User: The target is a branched-chain amino acid ABC transporter permease: MWDHIQKYWLTYAMGIVAGGLGALWKWVRGKFRTLDAMKEANLALLHDRLYQGCKHYIAQGHIDVDSLKNIEYLYRAYHALGGNGTGTELYTRVQKLPIKED

The starting antibody Fv, with heavy (HC) and light (LC) chains each numbered sequentially, is: VH: EVQLVESGGGLVQPGRSLRLSCTASGFTSDNRRMSWVRQAPGKGLEWVAEIIKTYIEPHTEYAESVKGRFTISRDDSKSIVYLQMNSLRTEDTALYYCTRVISEYDDEEKDVWSYIDVWGKGTTVTVSS VL: DIQMTQSPSSVSASVGDRVTITCRASQSVENLLNWYQQKPGKAPKLLIYAATRLQSGVPSRFSGSGSGTDFTLTISSLQPEDFASYFCQQDYGFTSTFGGGTKVEME

This is the structural model for those sequences.
């Protein structure tokens, strides 16, 4: 009776450790999923703000200094999160606009 | 009047590096958008890189043929634009022009355009063994 | 990158001839198309900007037309000083690109 418990306790201990490592992995994976969702949400918001702002100034044909600074800050955040595509295209077009105060 | 003077060209072996400099003089308020254009002997014009002055980080773009090997930079306190050319290849042999790009807005037509309004004389880079 | 296909690569012409040079873009560049003239041993100089607008000091025999993808430079009556190479350039995309050039030479 006692000898069977001693003989198999390593198996029980290894099972507890494996279960604990599995639970930890599941918890860590959940945290990374949340961070990815937050990144995607911020990219979508930055893309929308960059898109609306850039389209406005492109249609206007020129941009003032304060507005250009604001667009540059938005783009830096967008690019740092891995944003590309249309947001980068519109930003590049804004950078090529003449600077003129309204 | 704006004048652009390039320097730093020369003869180098493949795989080596050179740094070109472009010094601007005259009216410098419109030196926001600067570029490098090269011309291989007996060939056409090839756009290489551009740099646009910004309030946070300069905006840079590169031709695919040089991306990852060349770096454009600027020192606005000295009115100098640099082209750092690394891992040079024989096909990089060319006359390198420094250029200024101007953007304009026509209030009546509601239209925007840009073009190169100033060219330097160029500096020759020869890459051969 | 937006590719610019320029034709012809060369043309032989005489003084007084009408010369037509074309550029085709791989995608629309709107009117952000420029034309440059380059003489041997010299830097290029701007002739036409915004596809159709003549640069100050450029003779009226030069004209540009087109928009979107197809563009034309026309010299209505070729002069001795017009024997040179001509390049189109787009400045619409992330990068700028030049056409391959057209050499206009004396017949």
């Amino acid at each position: 009776m006692w000898d069977h418990i001693q003989k198999y306790w390593l198996t029980y201990a290894m099972g507890i450790v494996a279960g604990g490592l599995g639970a930890l992995w599941k918890w860590v994976r959940g945290k990374f999923r949340t961070l990815d969702a937050m990144k995607e949400a911020n990219l979508a918001l930055l893309h929308d703000r960059l898109y609306q702002g850039c389209k406005h100034y492109i249609a206007q044909g020129h941009i003032d200094v304060d507005s250009l600074k604001n667009i540059e800050y938005l783009y830096r955040a967008y690019h740092a999160l891995g944003g590309n595509g249309t947001g980068t295209e519109l930003y590049t077009r804004v950078q090529k606009l003449p600077i003129k105060e309204d | 009047e704006v004048q652009l003077v390039e320097s730093g060209g020369g003869l180098v072996q493949p795989g080596r590096s050179l740094r070109l400099s472009c010094t601007a003089s005259g009216f410098t308020s419109d030196n926001r958008r600067m570029s490098w254009v090269r011309q291989a002997p007996g060939k056409g014009l090839e756009w290489v890189a551009e740099i646009i002055k910004t309030y946070i980080e300069p905006h840079t773009e590169y031709a695919e043929s040089v991306k990852g090997r060349f770096t454009i930079s600027r020192d606005d306190s000295k009115s100098i634009v640099y082209l750092q050319m690394n891992s040079l290849r024989t096909e990089d042999t060319a006359l390198y022009y420094c250029t200024r790009v101007i953007s304009e807005y026509d209030d009546e037509e509601k239209d925007v355009w840009s073009y190169i309004d100033v060219w330097g004389k160029g500096t020759t880079v020869t890459v051969s063994s | 990158d937006i590719q610019m296909t320029q034709s012809p690569s060369s043309v032989s012409a005489s003084v007084g001839d009408r010369v037509t040079i074309t550029c085709r873009a791989s995608q629309s560049v709107e009117n952000l198309l420029n034309w440059y003239q380059q003489k041997p041993g010299k830097a290029p100089k701007l002739l036409i900007y915004a596809a159709t607008r003549l640069q100050s000091g450029v003779p009226s025999r030069f004209s540009g037309s087109g928009s979107g993808t197809d563009f034309t430079l026309t010299i209505s009556s070729l002069q001795p000083e017009d024997f040179a190479s001509y390049f189109c350039q787009q400045d619409y995309g992330f990068t700028s690109t030049f056409g391959g050039g057209t050499k206009v030479e004396m017949e």

Expert: Every structure and effect on binding here is computed from a model's assessment of the interface, not measured.

User: What does HC Ile52Leu do?

Expert: Ile52, in CDR-H2, rests against target Lys96. With leucine, predicted affinity is lower. The variant has no reliable pose, so a preference for isoleucine's branching is only a guess.

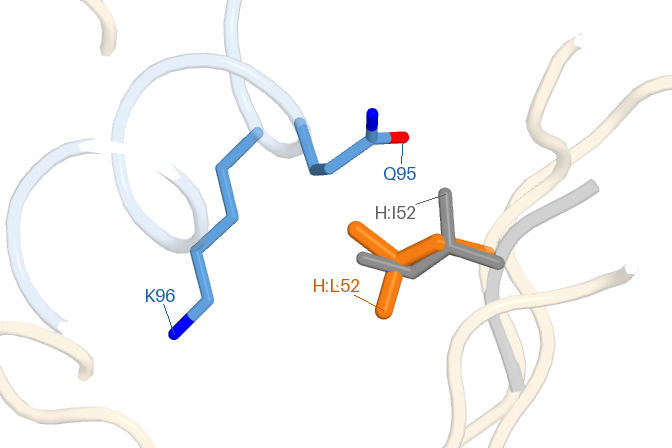
HC Ile52Leu overlaid on the parent's pose, with the old side chain gray, the new one orange, and target Gln95 and Lys96 blue. Dashes in these pictures mark polar contacts in a single prediction; the discussion ignores those that don't recur across predictions.

User: And HC Arg32Glu?

Expert: This CDR-H1 arginine hydrogen-bonds to both the backbone and side chain of target Gln95 and touches Ile99. The variant ranks far worse and cannot be placed with confidence. Glutamate is shorter and cannot donate hydrogen bonds, which probably costs the hold on Gln95.

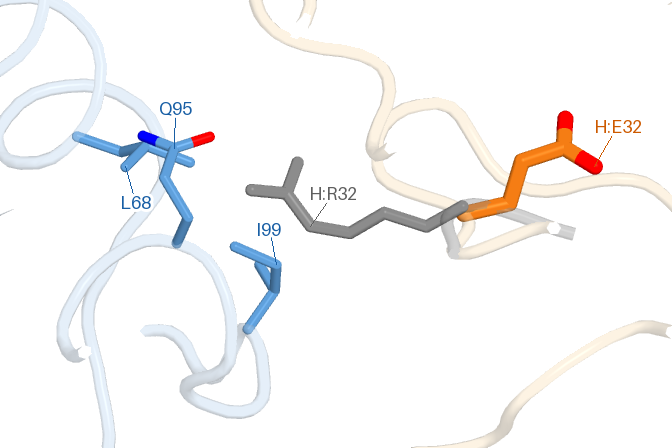
HC Arg32Glu with target Leu68, Gln95 and Ile99.

User: What about its neighbor, HC Arg33Gln?

Expert: Arg33 lies against target Lys96, bringing two positive charges together. Predicted affinity is essentially unchanged, so the parent stays. Glutamine only grazes the lysine, and HC Glu50 loses its salt bridge to it, while hydrogen bonds appear elsewhere. The gains and losses may cancel.

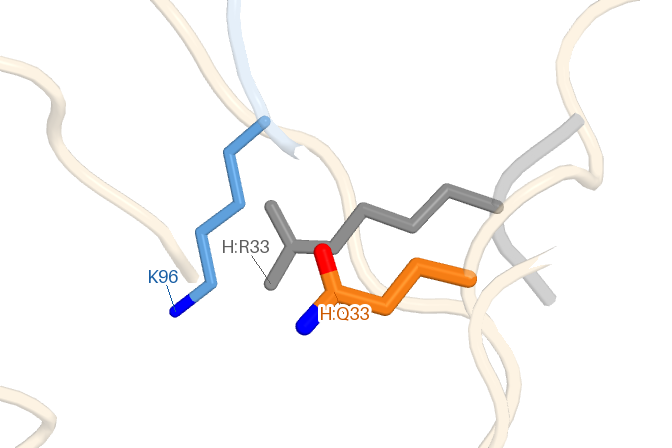
HC Arg33Gln beside target Lys96.

User: How does HC Thr54Gly fare?

Expert: Thr54, in CDR-H2, leans on target Glu72. This variant ranks better and becomes the parent. Glycine hardly reaches Glu72, and HC Tyr105 loses a hydrogen bond to the target's Gln60 backbone, so the contacts don't explain the gain. Glycine may let the loop turn with less strain.

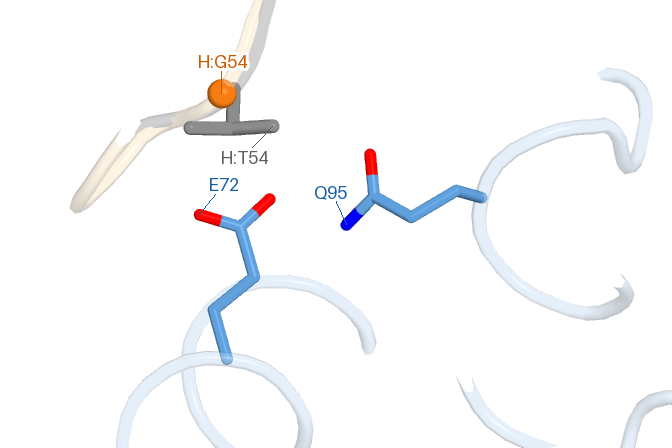
HC Thr54Gly with target Glu72 and Gln95.

User: What happens with HC Tyr105Ser?

Expert: The CDR-H3 tyrosine covers target loop residues Gly61, His62 and Pro98. Predicted affinity is much lower, and no dependable pose emerges. Serine keeps a hydroxyl but presumably cannot span the surface the ring covers.

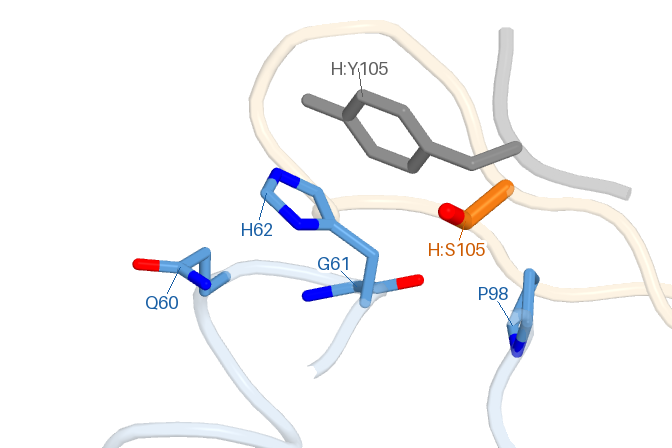
HC Tyr105Ser overlaid on the parent's pose, with target Gln60, Gly61, His62 and Pro98.

User: And HC Ile56Arg?

Expert: Ile56, in CDR-H2, nestles against Glu72, Tyr73 and Arg76 on a target helix, and its backbone hydrogen-bonds to Glu72. Arginine ranks worse. Of those partners it keeps only Arg76, which shares its charge. Repulsion and lost packing probably outweigh a new salt bridge between LC Asp91 and target Lys96.

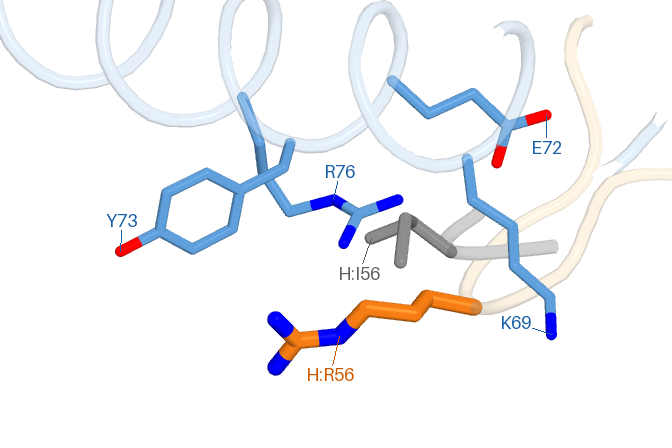
HC Ile56Arg with target Lys69, Glu72, Tyr73 and Arg76.

User: What does HC Val112Tyr do?

Expert: Val112, in CDR-H3, touches target Gly61 and Pro98. Predicted affinity is higher, and the change joins Gly54 in the parent. Tyrosine keeps both contacts, reaches target Leu97 and hydrogen-bonds to Arg93. LC Glu30 and Asp91 gain salt bridges to target Arg93 and Lys96 respectively, and LC Tyr92 meets Arg93. The larger ring seems to fill spare room and help seat the light chain.

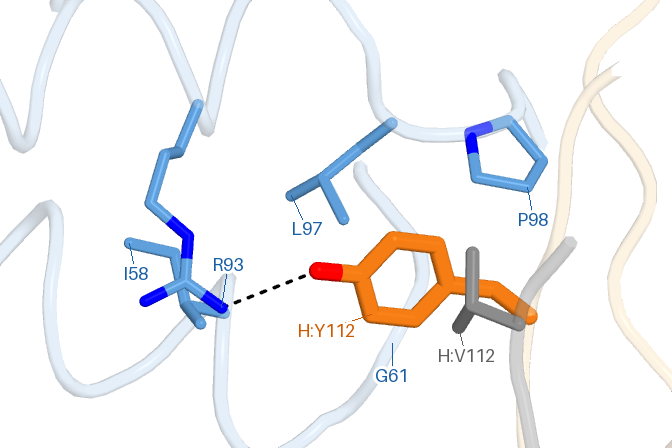
HC Val112Tyr with target Gly61, Arg93, Leu97 and Pro98.

User: How about LC Gly93Asp?

Expert: The backbone of this CDR-L3 glycine hydrogen-bonds to target Lys96. The variant ranks far worse, with its placement uncertain. An acid near a lysine looks attractive, but this spot may lack room for a side chain or need glycine's backbone freedom.

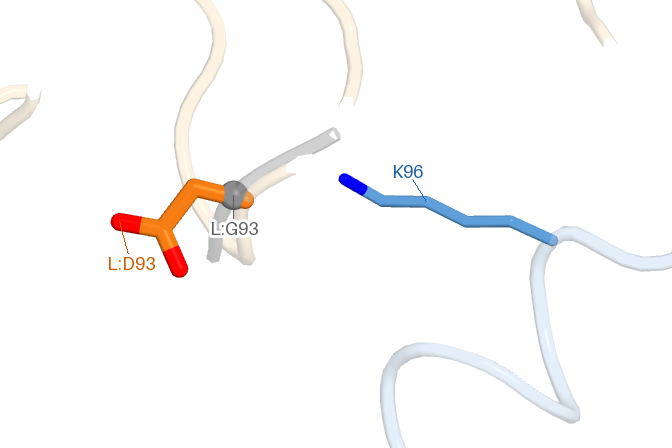
LC Gly93Asp overlaid on the parent's pose, beside target Lys96.

User: And HC Ser103Ile?

Expert: Ser103, in CDR-H3, hydrogen-bonds to the backbone of target Lys96 and touches Pro98. Isoleucine lowers predicted affinity. It contacts both residues but has no hydroxyl for that bond, and the salt bridges from LC Glu30 and Asp91 disappear. Extra bulk is apparently a poor trade for a well-placed polar group.

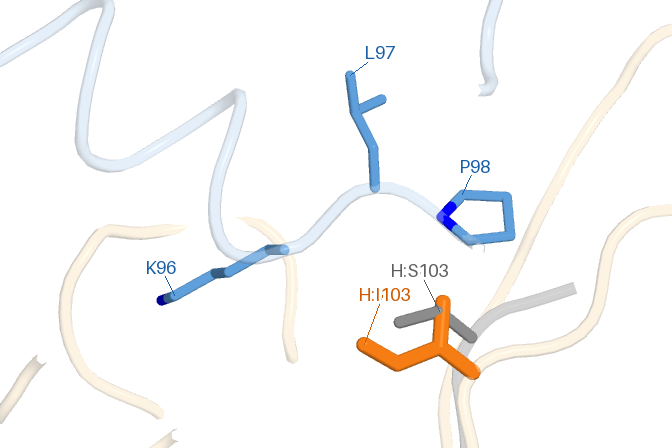
HC Ser103Ile with target Lys96, Leu97 and Pro98.

User: What comes of HC Tyr105Arg?

Expert: In the current parent, Tyr105 lies across target Gly61, His62, Pro98 and Lys100. Arginine ranks far worse. The binder shifts, the new residue only brushes target Gln95, and HC Asp107 loses its salt bridge to target Lys100. Together with the serine result, this suggests that neither a hydroxyl nor length replaces the aromatic ring.

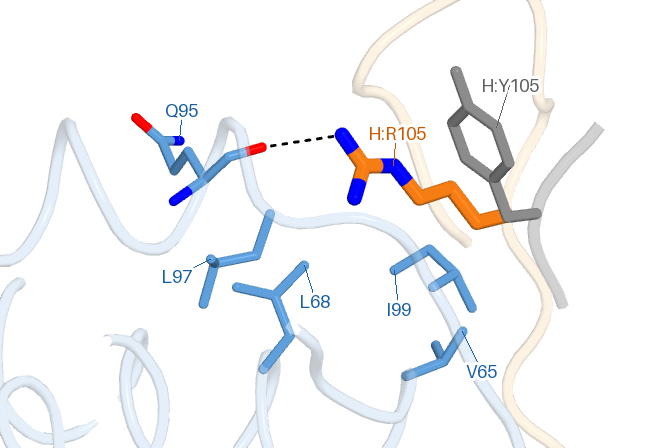
HC Tyr105Arg, with the parent overlaid on the new pose, near target Val65, Leu68, Gln95, Leu97 and Ile99.

User: What about HC Gly54Arg?

Expert: Gly54 makes only glancing contact with target Glu72. Predicted affinity is lower with arginine, which forms no salt bridge and scarcely meets Glu72 either, while HC His59 loses contact with target Tyr91. Glycine outranks both threonine and arginine, consistent with a turn that prefers no side chain.

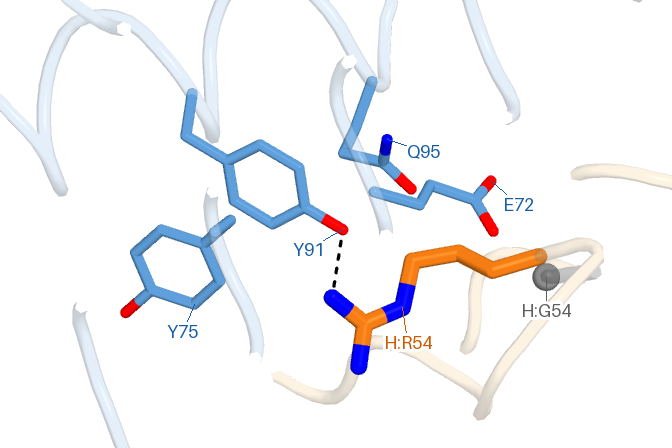
HC Gly54Arg with target Glu72, Tyr75, Tyr91 and Gln95.

User: And HC Glu57Lys?

Expert: Glu57, also in CDR-H2, just skims target Glu72. The variant ranks far worse and yields no trustworthy pose. So slight a contact doesn't explain this, though the reversed charge might be repelled by target Arg76 or unsettle the binder's loop.

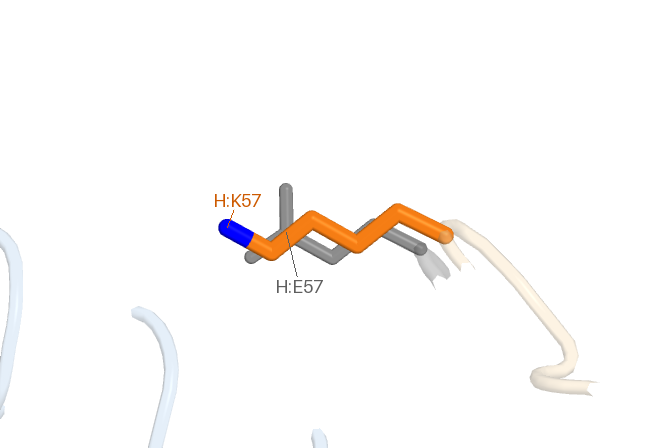
HC Glu57Lys overlaid on the parent's pose, with no target residue close enough to draw.

User: How does HC Tyr112Leu compare?

Expert: Tyr112 contacts target Gly61, Leu97 and Pro98 and hydrogen-bonds to Arg93. Leucine gives much lower predicted affinity. It retains only Pro98, the binder moves, HC Tyr105 loses part of its packing, and the bridge from LC Glu30 to target Arg93 breaks. Like valine, leucine probably lacks the reach and flat face that suit this site.

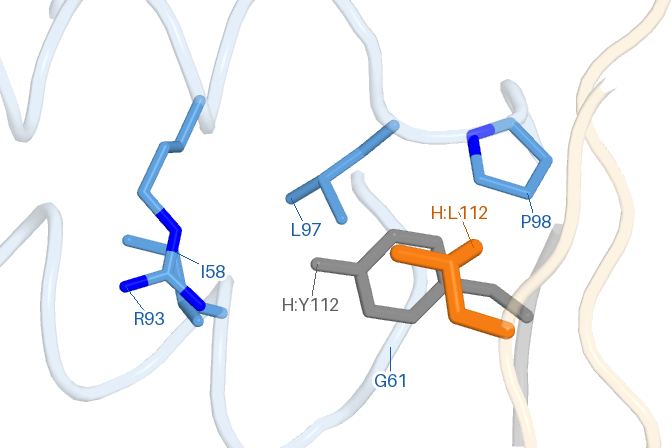
HC Tyr112Leu with target Gly61, Arg93, Leu97 and Pro98.

User: What does LC Phe94Pro do?

Expert: Phe94, in CDR-L3, sits against Thr88, Glu89 and Thr92 on a target helix. Proline ranks better and is carried into the parent. It keeps the Glu89 and Thr92 contacts, and HC framework residue Glu61 gains a hydrogen bond to target Thr92. The compact ring may stiffen the loop or allow a closer approach to the helix.

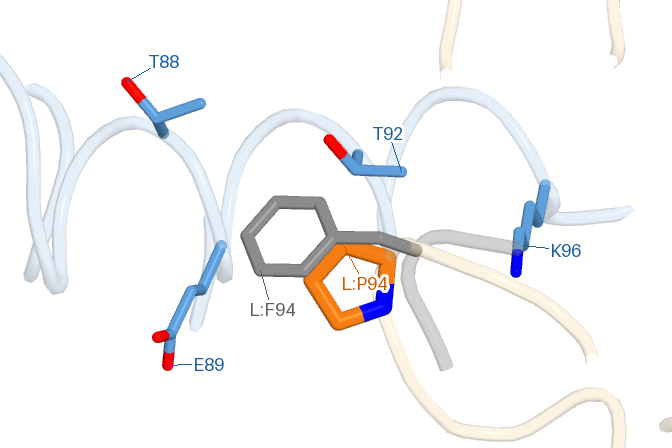
LC Phe94Pro with target Thr88, Glu89, Thr92 and Lys96.

User: And HC Tyr55Val?

Expert: Tyr55, in CDR-H2, touches target Val65, Leu68, Lys69 and Ile99, and its backbone hydrogen-bonds to Glu72. The ranking is about level, so the parent keeps tyrosine. Valine preserves all of these contacts except Ile99, while its neighbors adjust theirs. A smaller hydrophobic side chain appears sufficient here.

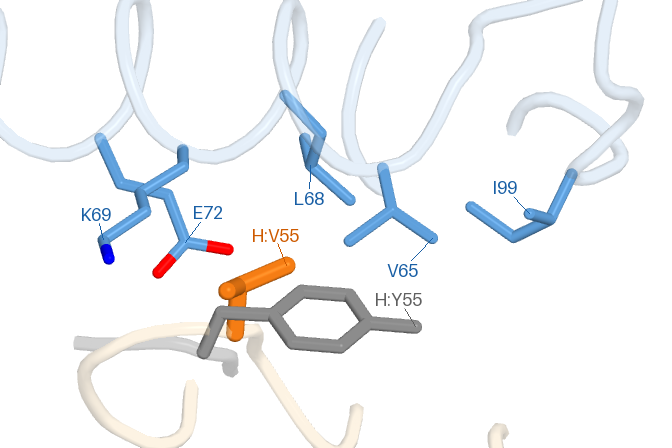
HC Tyr55Val with target Val65, Leu68, Lys69, Glu72 and Ile99.

User: Which design ranks best overall?

Expert: The one carrying HC Thr54Gly + HC Val112Tyr + LC Phe94Pro, whose predicted affinity is far higher than the starting design's and whose interface is confidently modelled.

Its sequence is: VH: EVQLVESGGGLVQPGRSLRLSCTASGFTSDNRRMSWVRQAPGKGLEWVAEIIKGYIEPHTEYAESVKGRFTISRDDSKSIVYLQMNSLRTEDTALYYCTRVISEYDDEEKDYWSYIDVWGKGTTVTVSS VL: DIQMTQSPSSVSASVGDRVTITCRASQSVENLLNWYQQKPGKAPKLLIYAATRLQSGVPSRFSGSGSGTDFTLTISSLQPEDFASYFCQQDYGPTSTFGGGTKVEME

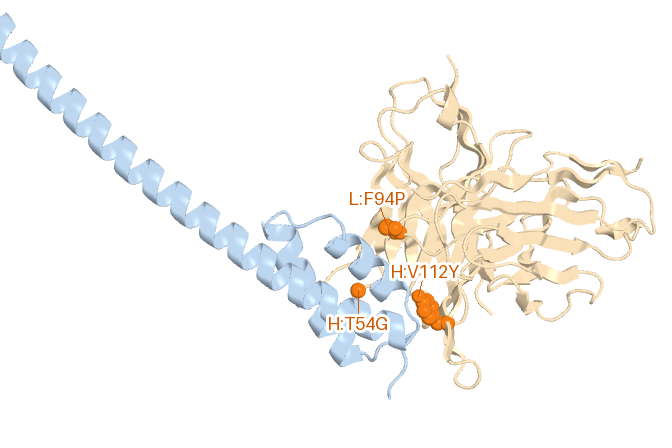
The whole final complex, with the target pale blue, the binder pale orange and side chains that differ from the start as orange spheres.

User: What does this target want from a binder?

Expert: The predictions favor tyrosines at HC 105 and 112, covering the target loops around Gly61 and Pro98. Tyr112's hydrogen bond is absent from the final model, so its packing may matter more. They also favor hydrogen-bond donors, HC Arg32 and Ser103, facing the backbone of target Gln95 and Lys96. Along the target helix from Val65 to Arg76, hydrophobic residues suit: isoleucine at HC 56, and tyrosine or valine at HC 55.

Glycine is preferred at HC 54 and LC 93, proline at LC 94 and isoleucine at HC 52. LC Glu30, LC Asp91 and HC Asp107 pair with target Arg93, Lys96 and Lys100 in the model, though no variant tests them directly.

The predictions argue against replacing either of those CDR-H3 rings with a nonaromatic side chain, crowding the glycines or HC Ser103, reversing the charge at HC 32, and putting positive residues at HC 54, 56 or 57.